The target was chorismate mutase from Peptoniphilus coxii, an enzyme of aromatic amino acid biosynthesis.

Target sequence: MERLRMEIDAIDDDVIRLLEKRFALSRAIGEEKKKEKREVKDGKRETFILEKIEKLAPEYNGEIALLYARLFELSRGLQA

Starting nanobody (VHH) sequence: QVQLVETGGGLVQAGGSLRLSCVASGGTFIILIMGWFRQAPGKERDFVAGITWEGGDAYYQDSVKGRFTISRDNAKNTVYLQMNSLKPEDTAVYYCKAHIVLRNRPLRALSVWGRGTLVTVSS

Co-folded model of the target and the binder:
């Protein structure tokens, strides 16, 4: 078993757990917006995150931005 | 290098309409989101409207909702802003902004601004 594969496996465990938590929070945010009759979509939040990716991920920001674009679509679906 | 070019600005009477266009060109890239901002004299640049590229989901600042409509033509890499029922307070330089991914290796995410187009609404 190569050490790099073991390191990726551990990272994937963390990523999966964090995504589960993030989707749960996205759903909770959507329920709160419905109670307050606020807009479900928040394009300003999404563009803020895209700009953060540009700064925090100097090498793989393009790959991460593509993943987040899909994540935004899925998160909006949970909030509808 | 990717460039955004706005067109359609001008002088219009209150209650009138204008349609802005912004074309993204210059290489191979994926558009994620495009939108419009505006800057009135002495004010900060403020968000107006945005649209997700793949899904076409539009979102608006409250002050323009119902009066402005954002749309896009994916084939032309173009975003539009239809501005109806214009008011003097809509007077500003309107800027196009795009969040894109360049097909470099590795991929590169960046945001790009246009040069702006002036909209003047007279009473």
């Amino acid at each position: 078993m190569e050490r790099l594969r073991m390191e990726i496996d551990a990272i994937d465990d963390d990523v999966i757990r964090l995504l589960e938590k993030r989707f749960a929070l996205s759903r909770a945010i959507g329920e709160e917006k419905k109670k307050e009759k606020r807009e479900v979509k928040d394009g300003k939040r999404e563009t803020f995150i895209l700009e953060k990716i540009e700064k925090l991920a100097p090498e793989y920001n393009g790959e991460i931005a593509l993943l987040y674009a899909r994540l935004f679509e899925l998160s909006r679906g949970l909030q509808a | 290098q990717v460039q955004l070019v706005e067109t359609g600005g001008g002088l219009v009477q209150a209650g009138g309409s204008l349609r802005l266009s912004c074309v993204a060109s210059g290489g191979t890239f994926i558009i994620l989101i495009m939108g419009w901002f505006r800057q009135a004299p002495g004010k900060e640049r403020d968000f107006v409207a945005g649209i997700t590229w793949e899904g076409g989901d539009a979102y608006y600042q409250d002050s323009v909702k119902g009066r402005f409509t954002i749309s896009r033509d994916n084939a032309k890499n173009t975003v539009y802003l239809q501005m109806n029922s214009l008011k003097p307070e809509d007077t500003a330089v309107y800027y196009c902004k795009a969040h894109i991914v360049l097909r470099n290796r590795p991929l590169r995410a960046l945001s790009v601004w246009g040069r702006g187009t002036l909209v003047t609404v007279s009473s």

The site was largely helical and combined nonpolar side chains (L50, A65, L66) with charged ones (E51, E54, E63, E73, R76). Binder I30, L32 and I33 in CDR1 and H99, V101 and L107 in CDR3 covered the nonpolar part, while binder D57 and K97 formed salt bridges with target R76 and E51, respectively. Residues are numbered sequentially along each chain, not by an antibody scheme. All structures and effects on binding described here were computed, and none was measured in a laboratory.

## Trial 1

D57P+Y59N+V101E+L110M gave a large predicted loss relative to the starting design. Originally, D57 paired with target R76, Y59 lay against target G43, and V101 against target G62 and L66. The variant could not be placed reliably, so its contacts are unknown, but removing a salt bridge and putting a carboxylate beside a leucine were both plausible costs.

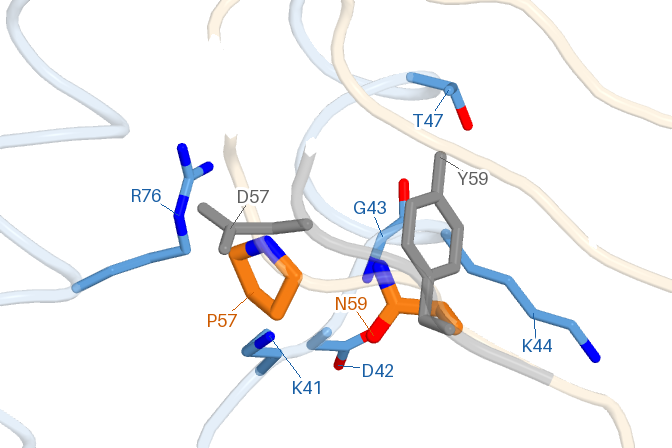
Y59N and D57P superimposed on the earlier pose near target G43 and R76, with old side chains gray, new ones orange and target residues blue. Here and below, any dashes link polar atoms that lie close in one sampled model; the discussion ignores those that don't recur across predictions.

## Trial 2

L32R+D57G+K97I+V101R was computed to be strongly unfavorable, and no dependable pose emerged. Arginines replaced the nonpolar side chains that had covered target L50, A65 and L66, and the binder gave up its partners for target R76 and E51. Either buried charge or lost ion pairs could have been responsible.

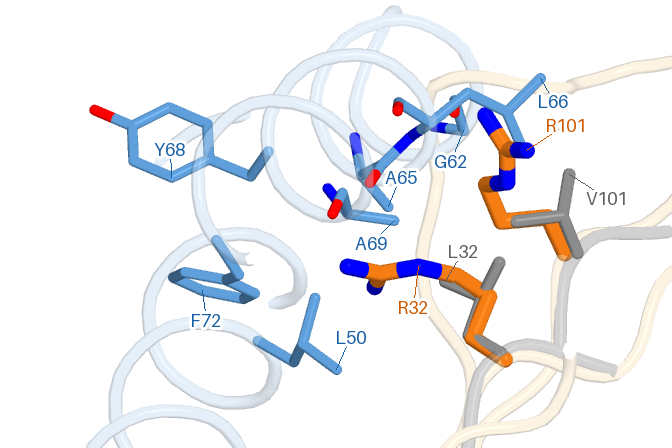
L32R and V101R overlaid on the earlier pose beside target L50, G62, A65 and L66.

## Trial 3

G55D+A58T+R108K+S111T produced a predicted gain and became the running best. In CDR2, where glycine had only grazed target E73, D55 formed a salt bridge with target R76, despite lying near the like charge of E73. In CDR3, T111 turned a marginal contact with target E54 into hydrogen bonding. T58 made no steady contact and K108 remained peripheral, so the new polar contacts were the likeliest explanation, although neither was isolated.

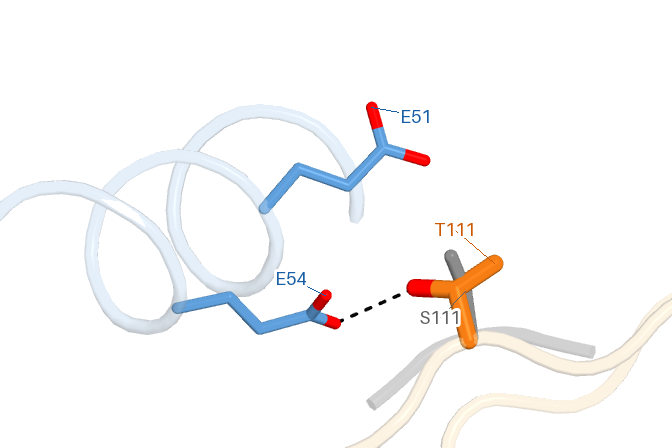
S111T with target E51 and E54.

## Trial 4

With L32S+D57Y, the running best suffered a large predicted loss. The binding mode became uncertain. Serine offers little of the nonpolar surface that leucine had presented to target L50 and A65, and the bulky, neutral tyrosine could not reproduce the salt bridge to target R76.

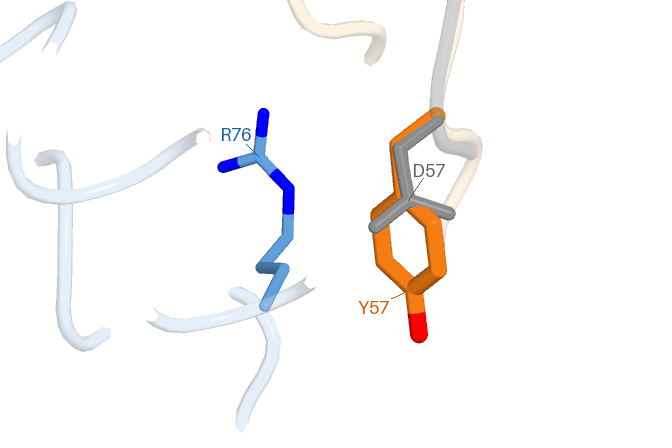
D57Y laid onto the earlier pose next to target R76.

## Trial 5

L32F+T52I+D57E+T111V was also computed to be highly unfavorable, with no reliable placement. Phenylalanine may have been too large for the space at target L50 and A65, and valine lacked the hydroxyl that T111 had offered target E54. The CDR2 substitutions both added bulk near target R76.

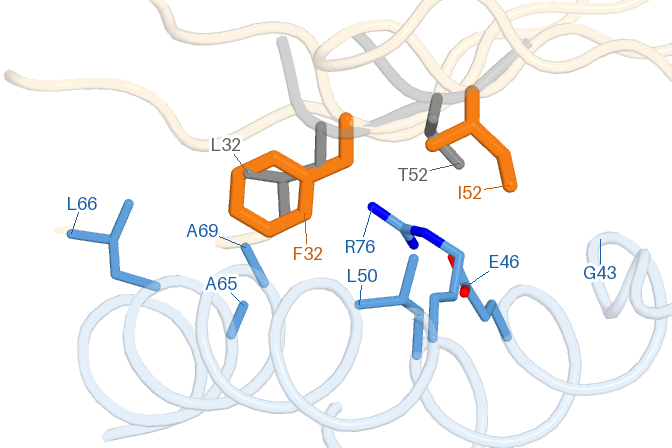
L32F and T52I among target E46, L50, A65 and R76.

## Trial 6

T28S+T52S+E54G+D57S was computed to be favorable and was carried forward. S57 exchanged the salt bridge with target R76 for a hydrogen bond and packing, and binder Y59 gained hydrogen bonds to target E46 and R76. Binder positions 28, 52 and 54 had little or no contact before or after. Smaller side chains and less negative charge may have let CDR2 settle better near target E46 and E73.

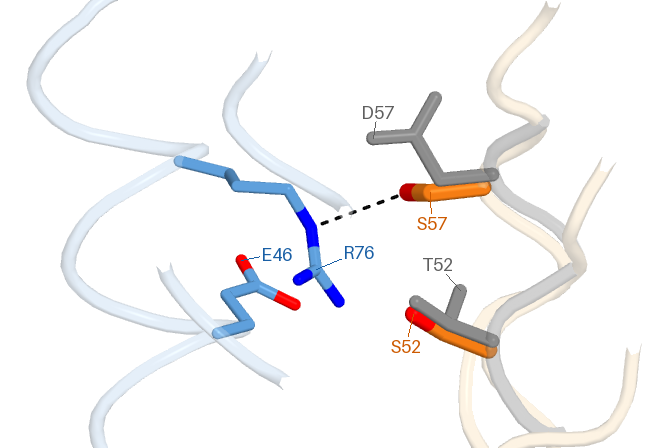
D57S and T52S with target E46 and R76.

## Trial 7

I30L+I33E+D55G+L110Y led to a large predicted loss and left the pose unresolved. I30 had touched target L66, and I33 target T47 and L50, where a glutamate would probably be costly to bury. Glycine also removed the side chain through which D55 had packed against target E73 and paired with target R76.

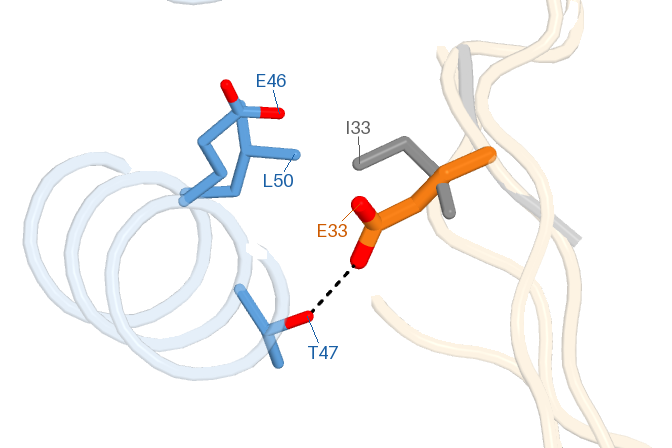
I33E near target E46, T47 and L50.

## Trial 8

L107Y+L110Y was computed to be unfavorable. Y107 kept the leucine's hydrogen bonds to target G62 and E63 and its packing against target L66, while position 110 still only skimmed target E54. Neighboring binder P106, however, lost contact with target Y60, suggesting that the larger rings shifted CDR3.

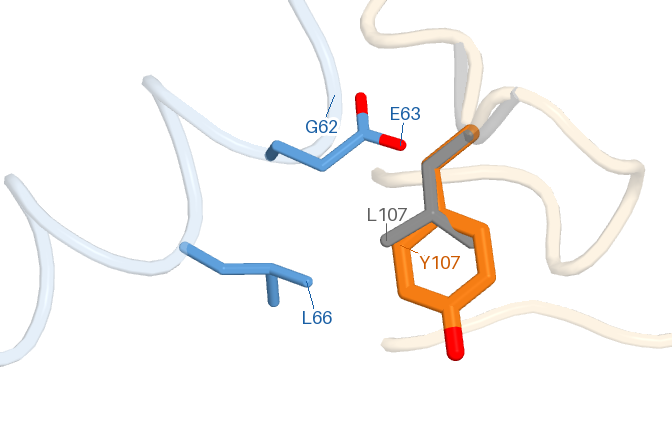
L107Y against target G62, E63 and L66.

## Trial 9

For D55T+S57H+P106E+L110Y, the predicted loss was large. T55 and H57 still rested on target E73 and R76, respectively, but the salt bridge and hydrogen bond these positions had made to R76 were gone. E106 left target Y60, and binder L107 lost its hold on target L66 and its backbone hydrogen bonds. The rigid proline may have helped to position this stretch of CDR3.

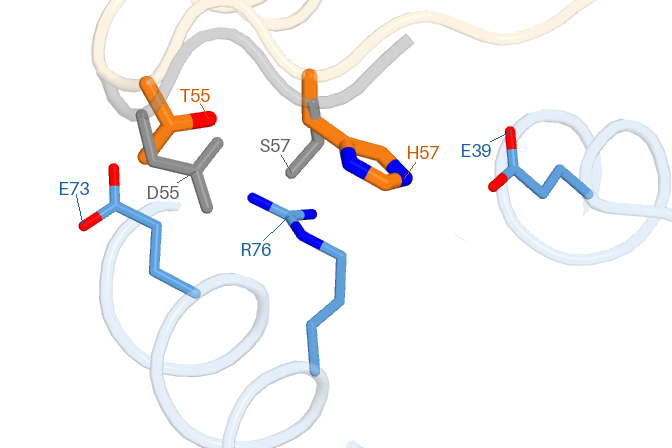
D55T and S57H with target E39, E73 and R76.

## Trial 10

I100V+L102I+R103L+L110A was computed to be about neutral and was not retained. Binder positions 100, 102 and 103 had no steady target contact in either form, and position 110 stayed at the edge of target E54. Binder Y59 lost its hydrogen bond to target E46 without evident net cost.

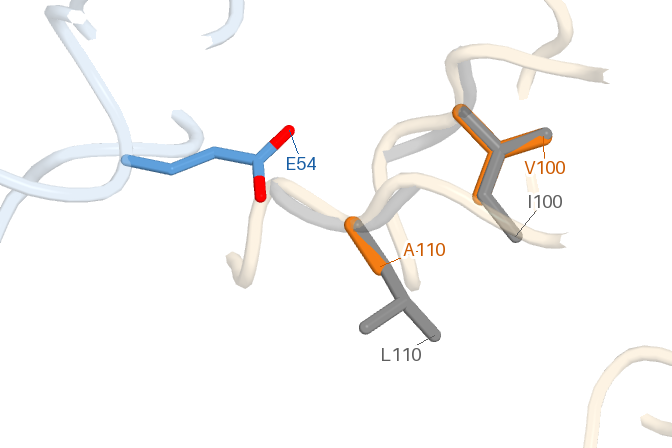
L110A and I100V, shown with target E54.

## Trial 11

L32P+G54A brought a large predicted loss, and the variant had no trustworthy pose. Proline removed the leucine that lay on target L50 and A65 and may have distorted CDR1. Binder G54 had scarcely reached target E73, but alanine there could have restricted the CDR2 backbone.

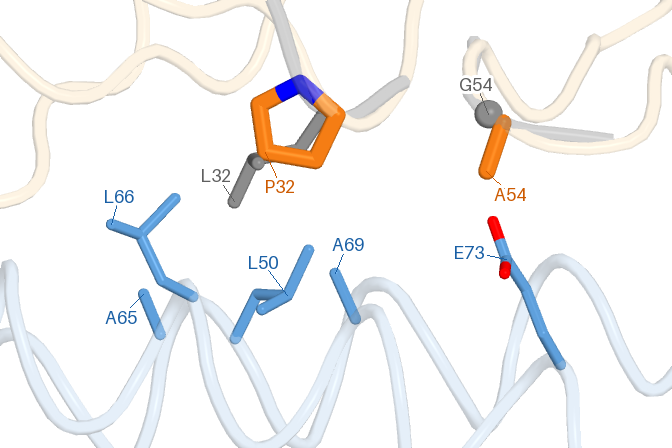
L32P and G54A superimposed on the earlier pose near target L50, A65 and E73.

## Trial 12

S57Q+H99M+L107Y+K108L was computed to be markedly unfavorable. Q57 touched target R76 without the serine's hydrogen bond, and binder I33 lost contact with target T47. M99 retained the histidine's packing against target T47, L50 and E51, and positions 107 and 108 also kept their contacts. These modest changes did not fully explain the size of the loss.

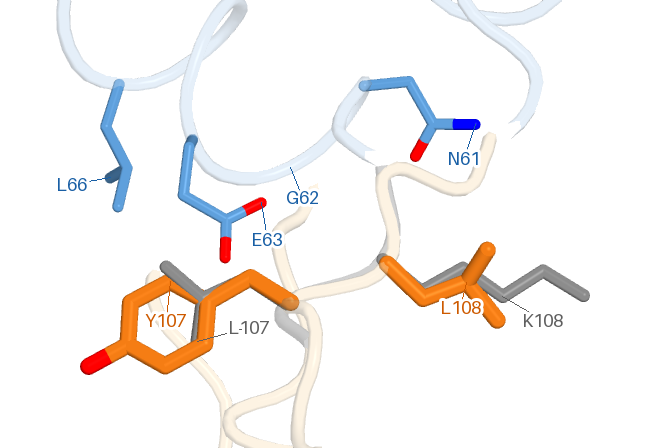
L107Y and K108L beside target N61, G62, E63 and L66.

## Trial 13

I30V+S52E+Y59H+L107F resulted in a large predicted loss. The shorter V30 hardly reached target L66, H59 lacked the tyrosine's hydrogen bonds, and F107 lost the backbone hydrogen bond to target G62, while binder P106 left target Y60. E52 did gain a salt bridge with target R76, but its proximity to target E46 may have offset that attraction.

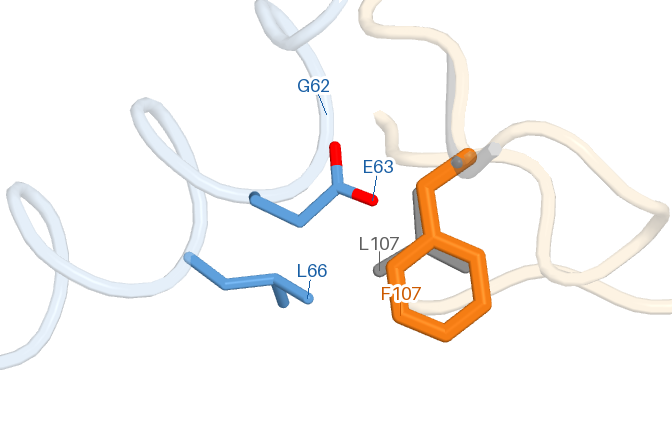
L107F with target G62, E63 and L66.

## Trial 14

I33H+S52A yielded a predicted gain and became the running best. H33 kept contact with target T47 but not L50, and A52 remained marginally near target R76 while losing its slight contact with target E46. No new contact accounted for the gain. Histidine may suit the partly polar surroundings of target T47, but the two substitutions were not tested separately.

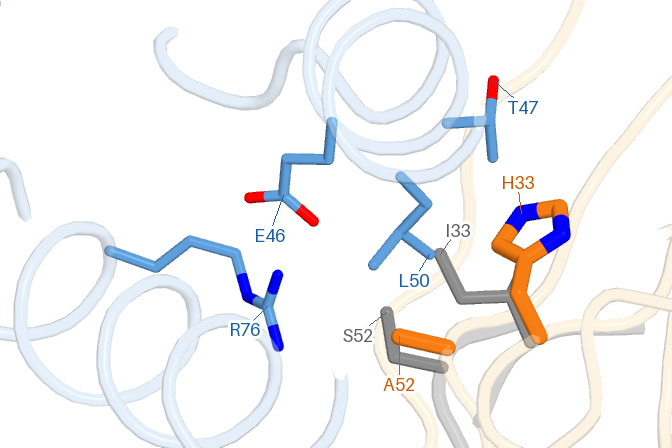
I33H and S52A among target E46, T47, L50 and R76.

## Trial 15

L32W+G54P+P106N+T111K was computed to be strongly unfavorable, with no well-defined complex. Tryptophan probably crowded target L50 and A65, and introducing one proline while removing another could have reshaped CDR2 and CDR3. The earlier contacts of P106 with target Y60 and of T111 with target E54 were also put at risk.

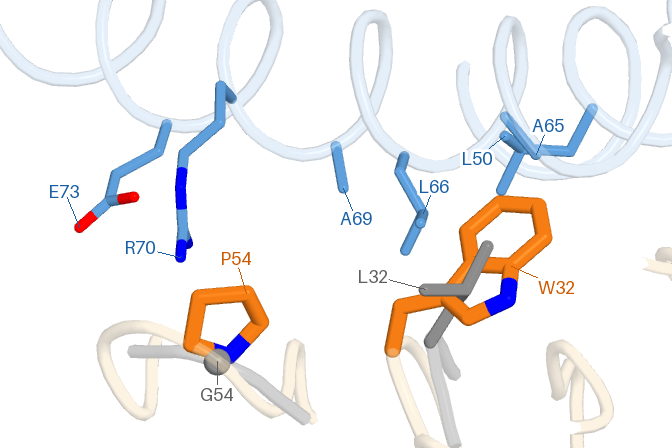
L32W and G54P near target L50, A65, L66 and E73.

## Trial 16

D55S+L107G+K108R+T111S gave a large predicted loss. S55 made a hydrogen bond to target R76 in place of the salt bridge, binder S57 lost contact with that arginine, and binder K65 lost its salt bridge to target E39. G107 kept a backbone hydrogen bond to target E63 but lost the one to G62, along with all the leucine's packing. Contacts at binder positions 108 and 111 were unchanged, which pointed to 55 and 107 as the likelier causes.

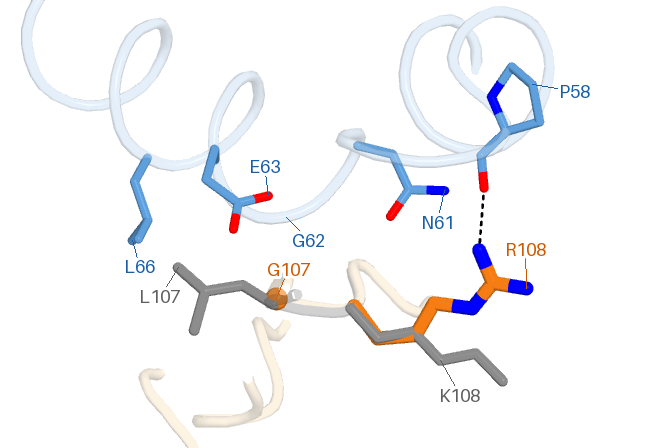
L107G and K108R beside target N61, G62, E63 and L66.

## The resulting design

The best design overall came from trial 14 and carried T28S+I33H+T52A+E54G+G55D+D57S+A58T+R108K+S111T. It represented a large predicted gain over the start, although its interface was modelled with only moderate confidence.

Final sequence: QVQLVETGGGLVQAGGSLRLSCVASGGSFIILHMGWFRQAPGKERDFVAGIAWGDGSTYYQDSVKGRFTISRDNAKNTVYLQMNSLKPEDTAVYYCKAHIVLRNRPLKALTVWGRGTLVTVSS

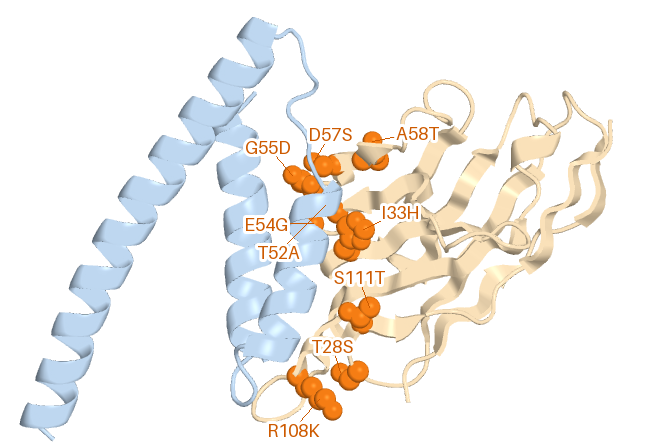
The final complex, with the target pale blue, the binder pale orange and side chains that differ from the start as orange spheres.

On the nonpolar part of the site, the predictions favored medium-sized aliphatic side chains: binder L32 against target L50 and A65, and binder I30, V101 and L107 around target L66. They also favored keeping binder P106 against target Y60 and the L107 backbone bonded to target G62 and E63. Binder H33 and H99 covered target T47. On the charged part, the preferred binder offered an aspartate at 55 and a small hydroxyl side chain at 57 to target R76, a lysine at 97 to target E51, and a threonine at 111 to target E54, with small residues at binder positions 52 and 54.

The predictions argued against replacing binder L32, placing aromatics or glycine at 107, adding bulk at 57, and introducing glutamate at 33 or either charge at 101. Binder positions 100, 102, 103 and 110 made little or no contact and tolerated a joint change. Because every trial combined substitutions, these preferences for individual positions remain inferences.